Client: My target is a bacterial four-helix bundle protein: MKTERKNINRGFKRLNVWKDSVLLYILAYKIFGKFPFELKKIAANNIDAAHSISRNIAEGYCRRSLKEYLNHLNIALGSCGEFHSCYESCMQAEQISEEEYEELDVLHYKVENQLLKLIESLQRKQKGGQWKNTFPVE

The starting binder is a nanobody: QVQLAESGGGLVQPGGSLRLSCSASGGKLVFLAMGWYRQAPGKQRELVASINLLVGGITNYADSVKGRFTISRDNVEKRVYLEMNNLKPEDTAVYYCNAEHKGVNYWGQGTQVTVSS

The predicted pose of the binder on its target:
């Protein structure tokens, strides 16, 4: 049966960057969720930083103007930097293995670059003129 | 140095089956994805199938092979397989194994698949 919804605000689910940022969150949960009790606050903060990337992408997508969309994507990009610092610090403190670090870094690299490309694309549309409507699916 | 090795190519009749295998050696790079591309004479190299190696084993297929080809992986041996069923003359090409690390693509030497009556 068809279950297609007509609500365009759900279109963020079709963005590759959103899909991959959710995968990054899942990987972060897998790796940091195994931290011992004394590191539970660090684990929670790391997982939240990863999750913040997808949350800000979705929030920006649902905003009514291109300016607001770009603002939230820039916040998502900041969350990419925060998360990078999180797992880099954990590697240097020997709290994750070299393999775990590299798994995070490979997927983070993809998400960060996808986000930068999306931002660049939208900045070109901003220079080309004012835009009034919710964005089409990318 | 990372090296990709394909095997399993050959000559087969239309409607037949082949199983391609690819293994990665010579390094400890973590790959985001592995997959198969093909190139027929005079044509551009095209994606056939890919599989994500980090989370969930998500697969992607070219429309022309959906339902006939299956990509899978062996986590223990770090191998990727392409099961090719119901082969058609249009599938004739050199098939290349591909692996991606941080936007860099690594390629095998290729294996010939020929489908002819």
């Amino acid at each position: 049966m068809k279950t297609e919804r007509k609500n365009i605000n759900r279109g963020f689910k079709r963005l590759n960057v959103w899909k991959d940022s959710v995968l990054l969150y899942i990987l972060a949960y897998k790796i940091f969720g195994k931290f011992p009790f004394e590191l539970k606050k660090i684990a929670a903060n790391n997982i939240d930083a990863a999750h913040s990337i997808s949350r800000n992408i979705a929030e920006g997508y649902c905003r009514r103007s291109l300016k607001e969309y770009l603002n939230h994507l820039n916040i998502a990009l900041g969350s990419c930097g925060e998360f990078h610092s999180c797992y880099e610090s954990c590697m240097q403190a020997e709290q994750i293995s070299e393999e775990e670090y590299e798994e995070l870094d490979v997927l983070h690299y993809k998400v960060e670059n996808q986000l930068l490309k999306l931002i660049e694309s939208l900045q070109r549309k901003q220079k080309g003129g004012q835009w009034k409507n919710t964005f089409p699916v990318e | 140095q990372v090296q990709l090795a394909e095997s399993g190519g050959g000559l087969v009749q239309p409607g037949g089956s082949l199983r391609l295998s690819c293994s990665a050696s010579g390094g400890k790079l973590v790959f985001l994805a592995m997959g198969w591309y093909r190139q027929a004479p005079g044509k551009q190299r095209e994606l056939v199938a890919s599989i994500n190696l980090l989370v969930g084993g998500i697969t992607n297929y070219a429309d022309s092979v959906k339902g006939r080809f299956t990509i899978s992986r062996d986590n223990v041996e770090k191998r990727v397989y392409l099961e090719m069923n119901n082969l058609k003359p249009e599938d004739t090409a050199v098939y290349y194994c591909n692996a991606e690390h941080k936007g860099v693509n690594y390629w095998g030497q290729g294996t010939q698949v020929t489908v002819s009556s």

How does it sit?

Consultant: All structures here are computed, and every shift in binding is a prediction, not a measurement. Numbering runs sequentially along each chain, without an antibody scheme.

All three binding loops meet the target's helices. In CDR1, V30 rests against target E102, E103 and V106, and L32 against target K110. In CDR2, L54 meets target E103 and V106, V55 covers target L23, I26 and L27, and I58 also reaches L23. In CDR3, K102 forms salt bridges with target E102 and D105 and lies along target V106 and Y109. Each step is compared with the template, the best design so far.

Client: What does L32V/L54T do?

Consultant: It ranks worse. The binder loses a well-defined placement, so its new contacts are unknown. Both leucines touch the target in the template, and shorter replacements may supply too little nonpolar surface, but the two changes cannot be judged separately.

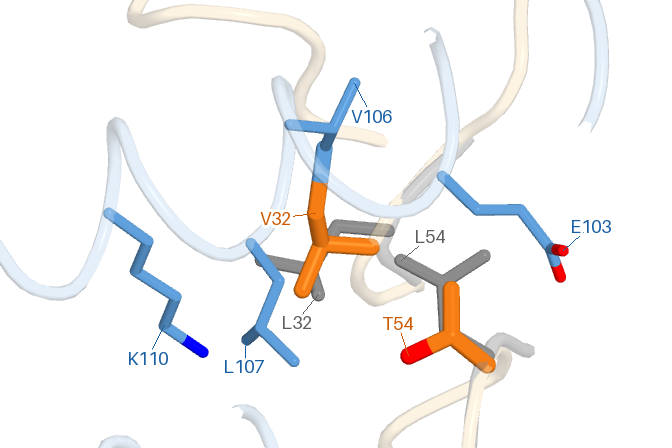
L32V/L54T near target E103, V106, L107 and K110, with old side chains gray, new ones orange and target residues blue, as in all close-ups. These views use one predicted model apiece and draw its polar contacts as dashes; only those that persist from model to model count as bonds in the text.

Client: And N52Y, in CDR2?

Consultant: The calculation strongly favors it, and it becomes the template. The asparagine has no consistent contact, whereas tyrosine hydrogen-bonds to target D20 and lies against both D20 and L23. A long aromatic side chain with a polar tip probably suits this spot, where an acid neighbors a nonpolar patch.

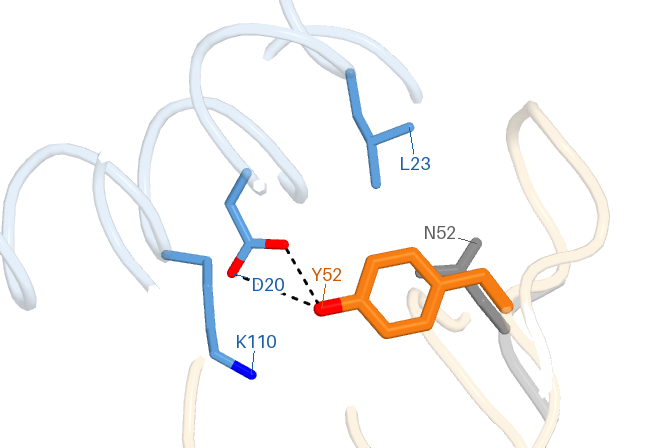
N52Y with target D20, L23 and K110.

Client: What about I58Y?

Consultant: The ranking is about level, so I58 stays. Isoleucine rests on target L23, while tyrosine only grazes target K19. Meanwhile, binder L32 picks up target V106, which may offset the loss.

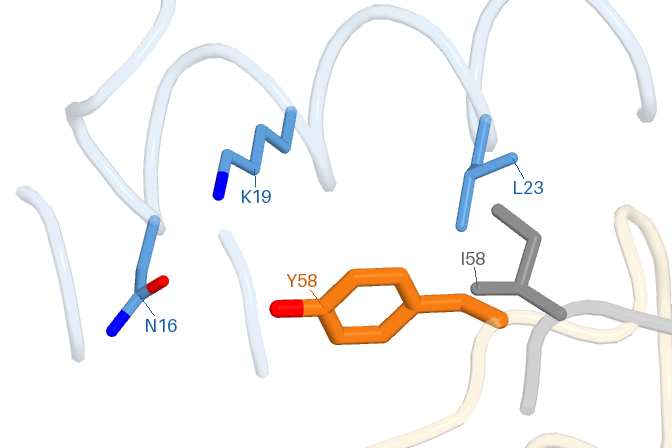
I58Y with target N16, K19 and L23.

Client: How does L54V fare?

Consultant: It ranks better and joins the template. Valine keeps leucine's contact with target E103 but gives up V106, as does binder V30. In exchange, binder L32 gains target V106 and L107. The smaller side chain may let L32 settle closer to that nonpolar surface.

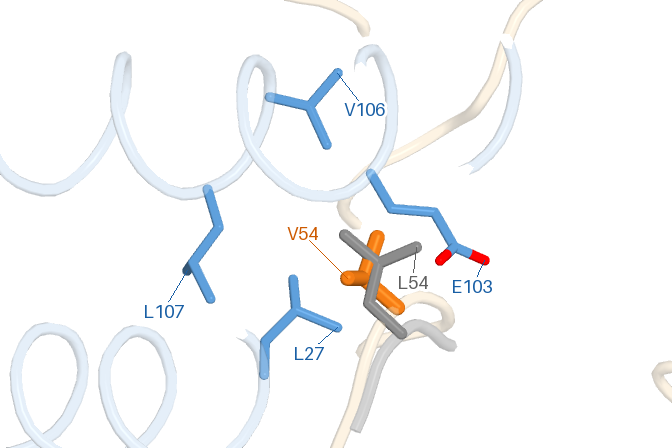
L54V with target L27, E103, V106 and L107.

Client: Suppose we make L32R/Y52L.

Consultant: That ranks far worse, with no reliable docking. In the template, L32 touches target V106, L107 and K110, and Y52 hydrogen-bonds to target D20. Arginine would bring charge to a largely nonpolar site, and leucine's side chain cannot make that bond. Either could be costly.

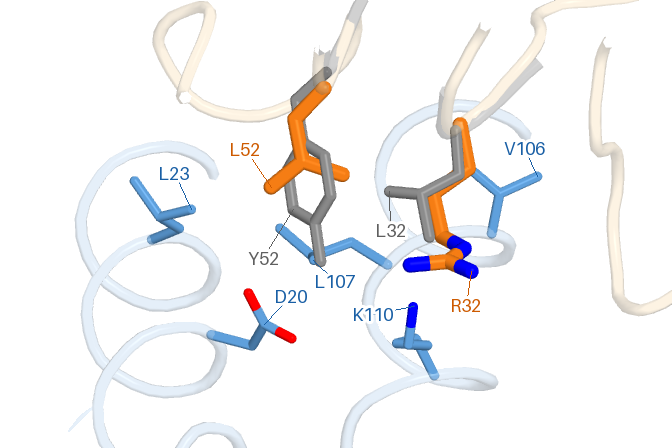
L32R/Y52L laid onto the earlier design's pose, with target D20, L23, V106, L107 and K110.

Client: What happens with G56Y/H101R?

Consultant: The pair is favored, and both changes carry forward. In CDR3, histidine only brushes target E102 and V106, while arginine forms a salt bridge with E102 and leans on V106. Position 56, in CDR2, has no consistent contact as glycine or tyrosine. The new charge pairing is a plausible explanation, though this step cannot divide the credit.

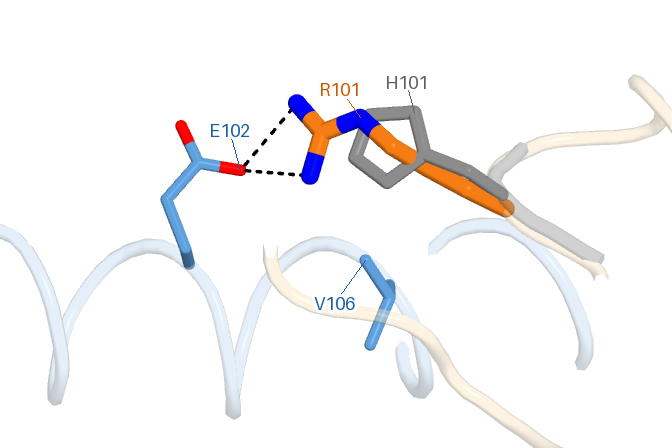
H101R with target E102 and V106.

Client: And L32Y/R101K?

Consultant: The calculation heavily disfavors it. Lysine keeps arginine's contacts with target E102 and V106. Tyrosine at 32 keeps target L107 and K110, loses V106 and hydrogen-bonds to target D20. CDR2 also shifts: V54 leaves target E103, V55 gains target L27, and Y56 meets target L23 and I26. The larger ring might disturb the fit, but neither change is isolated, and the contacts do not explain so large a drop.

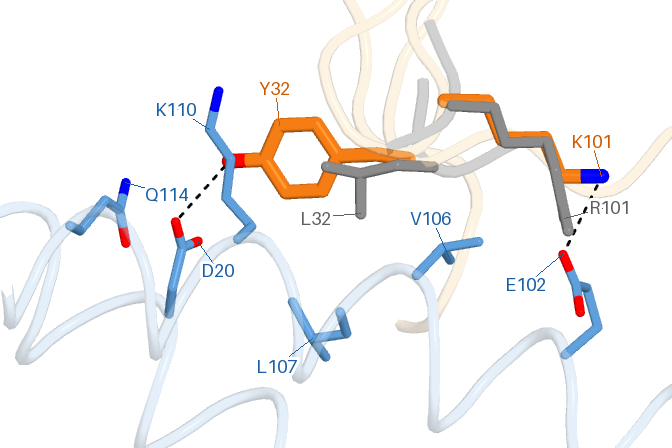
L32Y/R101K with target D20, E102, V106, L107, K110 and Q114.

Client: What does G103D do in CDR3?

Consultant: It leaves the ranking essentially unchanged and is not kept. Glycine hardly reaches target Y109, while aspartate rests against it and makes a hydrogen bond. However, binder K102 loses its salt bridge to target E102, so gain and loss may cancel.

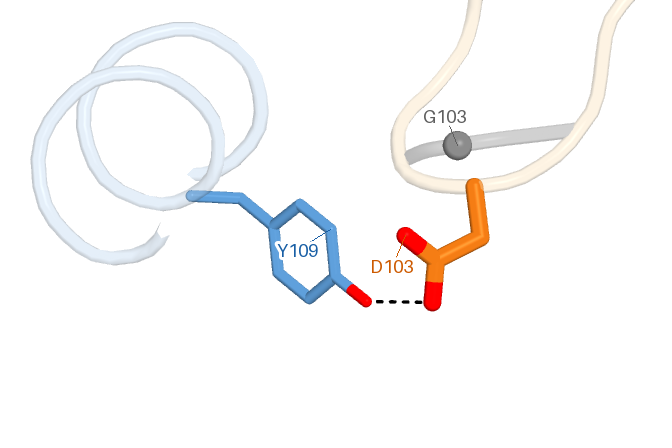
G103D with target Y109.

Client: And the combination V30I/G103D?

Consultant: It ranks about the same as the template, which stays. The aspartate again bonds to target Y109, and binder K102 again loses its bridge to target E102. Isoleucine at 30 retains target E102 and E103 but lacks the V106 contact that valine has in this template.

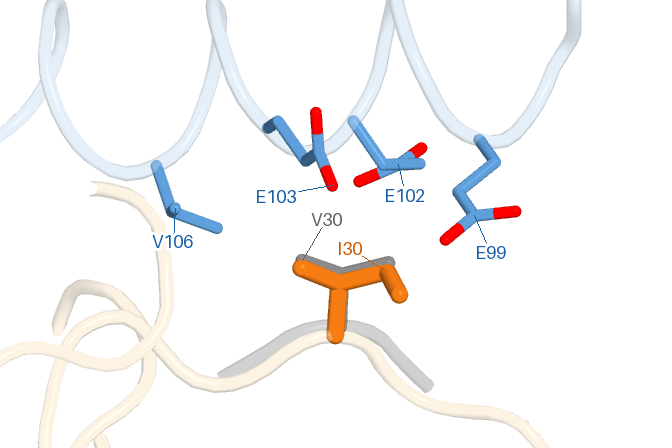
V30I with target E99, E102, E103 and V106.

Client: What about V30I alone?

Consultant: The calculation has no real preference, so V30 remains. Isoleucine again touches target E102 and E103 without V106. The position seems to tolerate an extra carbon without benefiting from it.

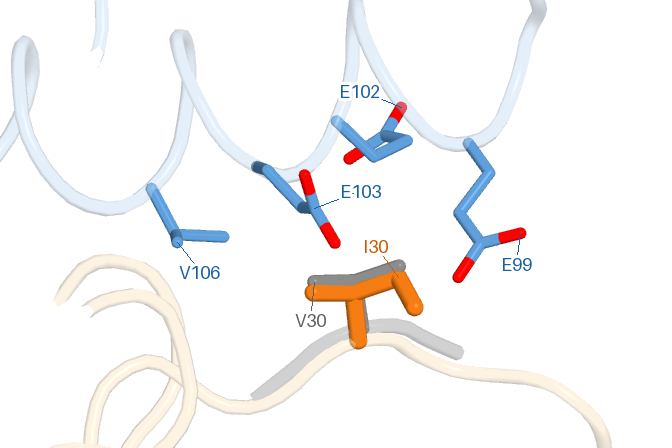
V30I with target E99, E102, E103 and V106.

Client: How does R101T compare?

Consultant: It ranks worse. Arginine's salt bridge to target E102 disappears, and threonine only skims target V106. Since Y56 is still present, this isolates position 101 and suggests that a long, positive side chain contributes to predicted binding there.

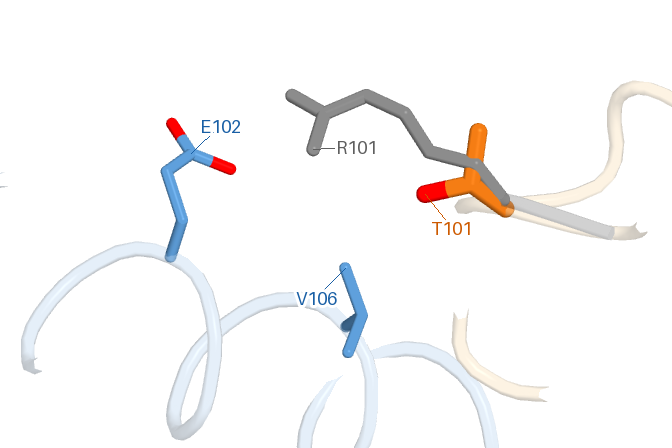
R101T with target E102 and V106.

Client: And L32R by itself?

Consultant: It is strongly disfavored, and the binder's position becomes uncertain. Leucine fits against target V106, L107 and K110, where arginine would probably place a positive charge beside nonpolar groups and a lysine. This change is enough for a large drop, so the earlier pairing tells us little about Y52L.

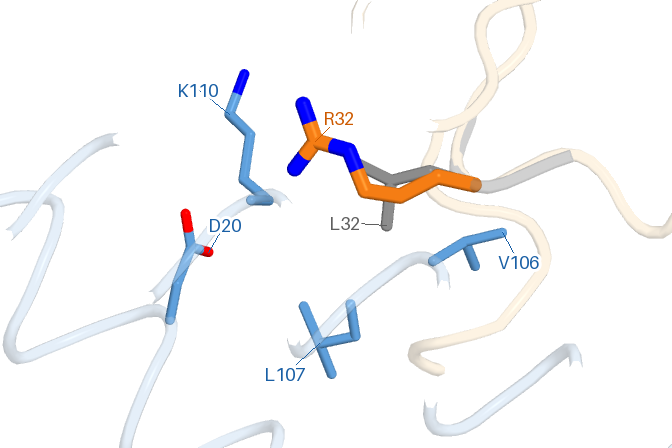
L32R laid onto the earlier design's pose, with target D20, V106, L107 and K110.

Client: What comes of I58V?

Consultant: The ranking hardly moves, and I58 is retained. Valine touches target L23 just as isoleucine does. Taken with the tyrosine result, this suggests an undemanding position.

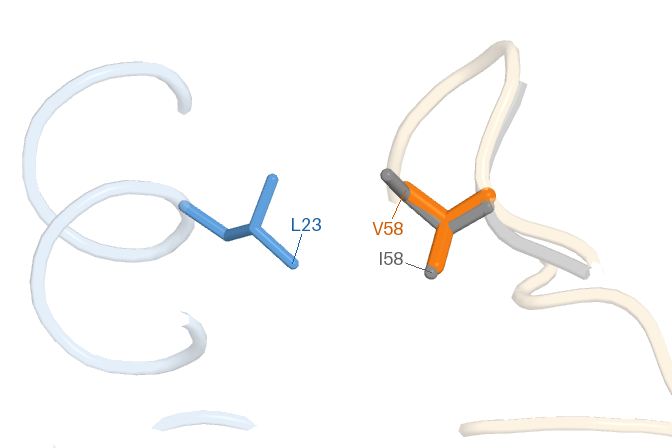
I58V with target L23.

Client: What about K102V in the binder?

Consultant: That change ranks far worse, and no dependable binding arrangement emerges. The template's lysine pairs with target E102 and D105, lies along target V106 and Y109, and hydrogen-bonds to Y109 through its backbone. Valine lacks both the reach and the charge, which likely explains the loss.

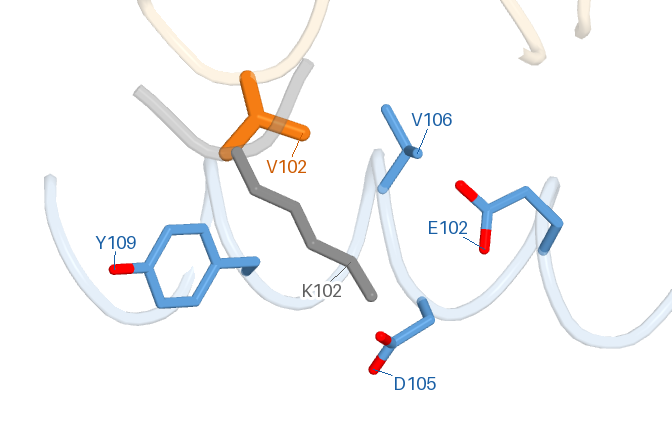
K102V with target E102, D105, V106 and Y109.

Client: And K102F?

Consultant: Phenylalanine is also sharply disfavored, again without a trustworthy placement. Its ring offers ample nonpolar surface for target V106 and Y109 but cannot replace the salt bridges. With both a small and a large nonpolar residue faring badly, lysine's charge and flexibility probably matter.

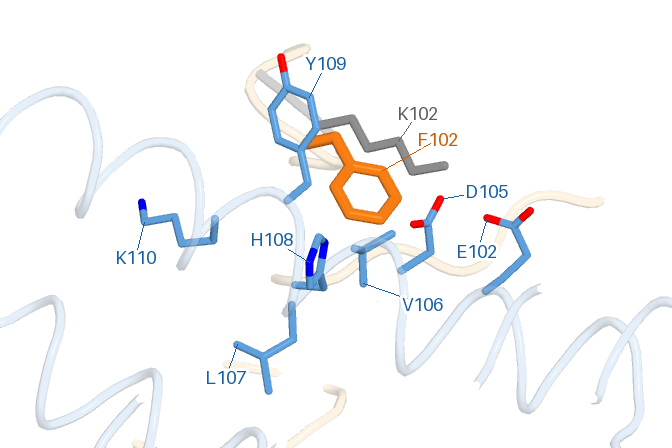
K102F laid onto the earlier design's pose, with target E102, D105, V106, L107, H108, Y109 and K110.

Client: What does F31G do in CDR1?

Consultant: It ranks far worse, leaving the docking unresolved. Phenylalanine only brushes target V106, so direct contact does not account for this. The ring may support the loop that presents binder V30 and L32, and glycine could leave that loop too flexible.

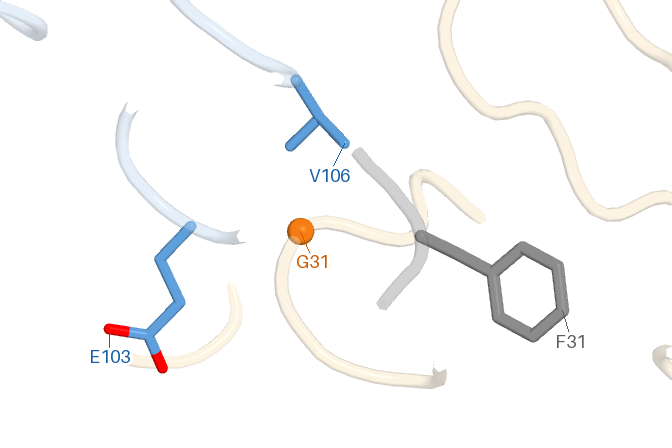
F31G laid onto the earlier design's pose, with target E103 and V106.

Client: Which design comes out on top?

Consultant: The one carrying N52Y/L54V/G56Y/H101R. It ranks far better than the start, and its interface is predicted with confidence. In that structure, binder V54 touches target L27 and L107 as well as E103.

Its sequence is: QVQLAESGGGLVQPGGSLRLSCSASGGKLVFLAMGWYRQAPGKQRELVASIYLVVYGITNYADSVKGRFTISRDNVEKRVYLEMNNLKPEDTAVYYCNAERKGVNYWGQGTQVTVSS

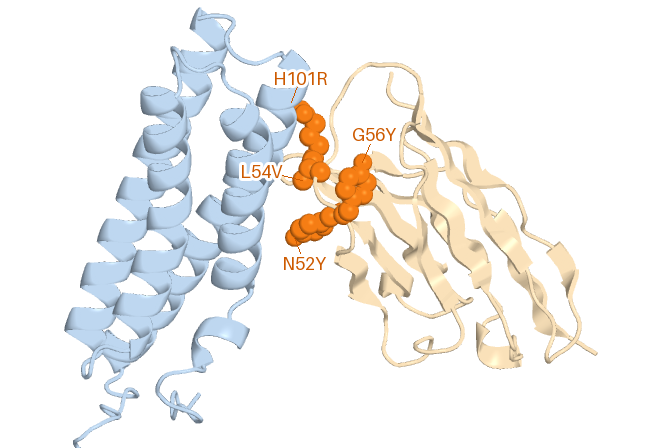
The whole final complex, with the target pale blue, the binder pale orange and side chains that differ from the start as orange spheres.

Client: So what does this target want from a binder?

Consultant: The predictions favor nonpolar contact across target L23, L27, V106 and L107, with polar partners for the nearby acids. On the binder, that means leucine at 32, a compact valine at 54, and tyrosine at 52 to reach target D20. It also means long, positive side chains in CDR3: R101 for target E102, and K102 for target E102 and D105. F31 appears worth keeping, perhaps for loop shape.

Binder positions 30, 58 and 103 tolerate the alternatives tried without gain, and the contribution of Y56 is unresolved. The predictions argue against arginine at 32, glycine at 31, and uncharged replacements such as threonine at 101 or valine and phenylalanine at 102. They also caution against trusting a new hydrogen bond on its own, since it may come at the expense of other contacts.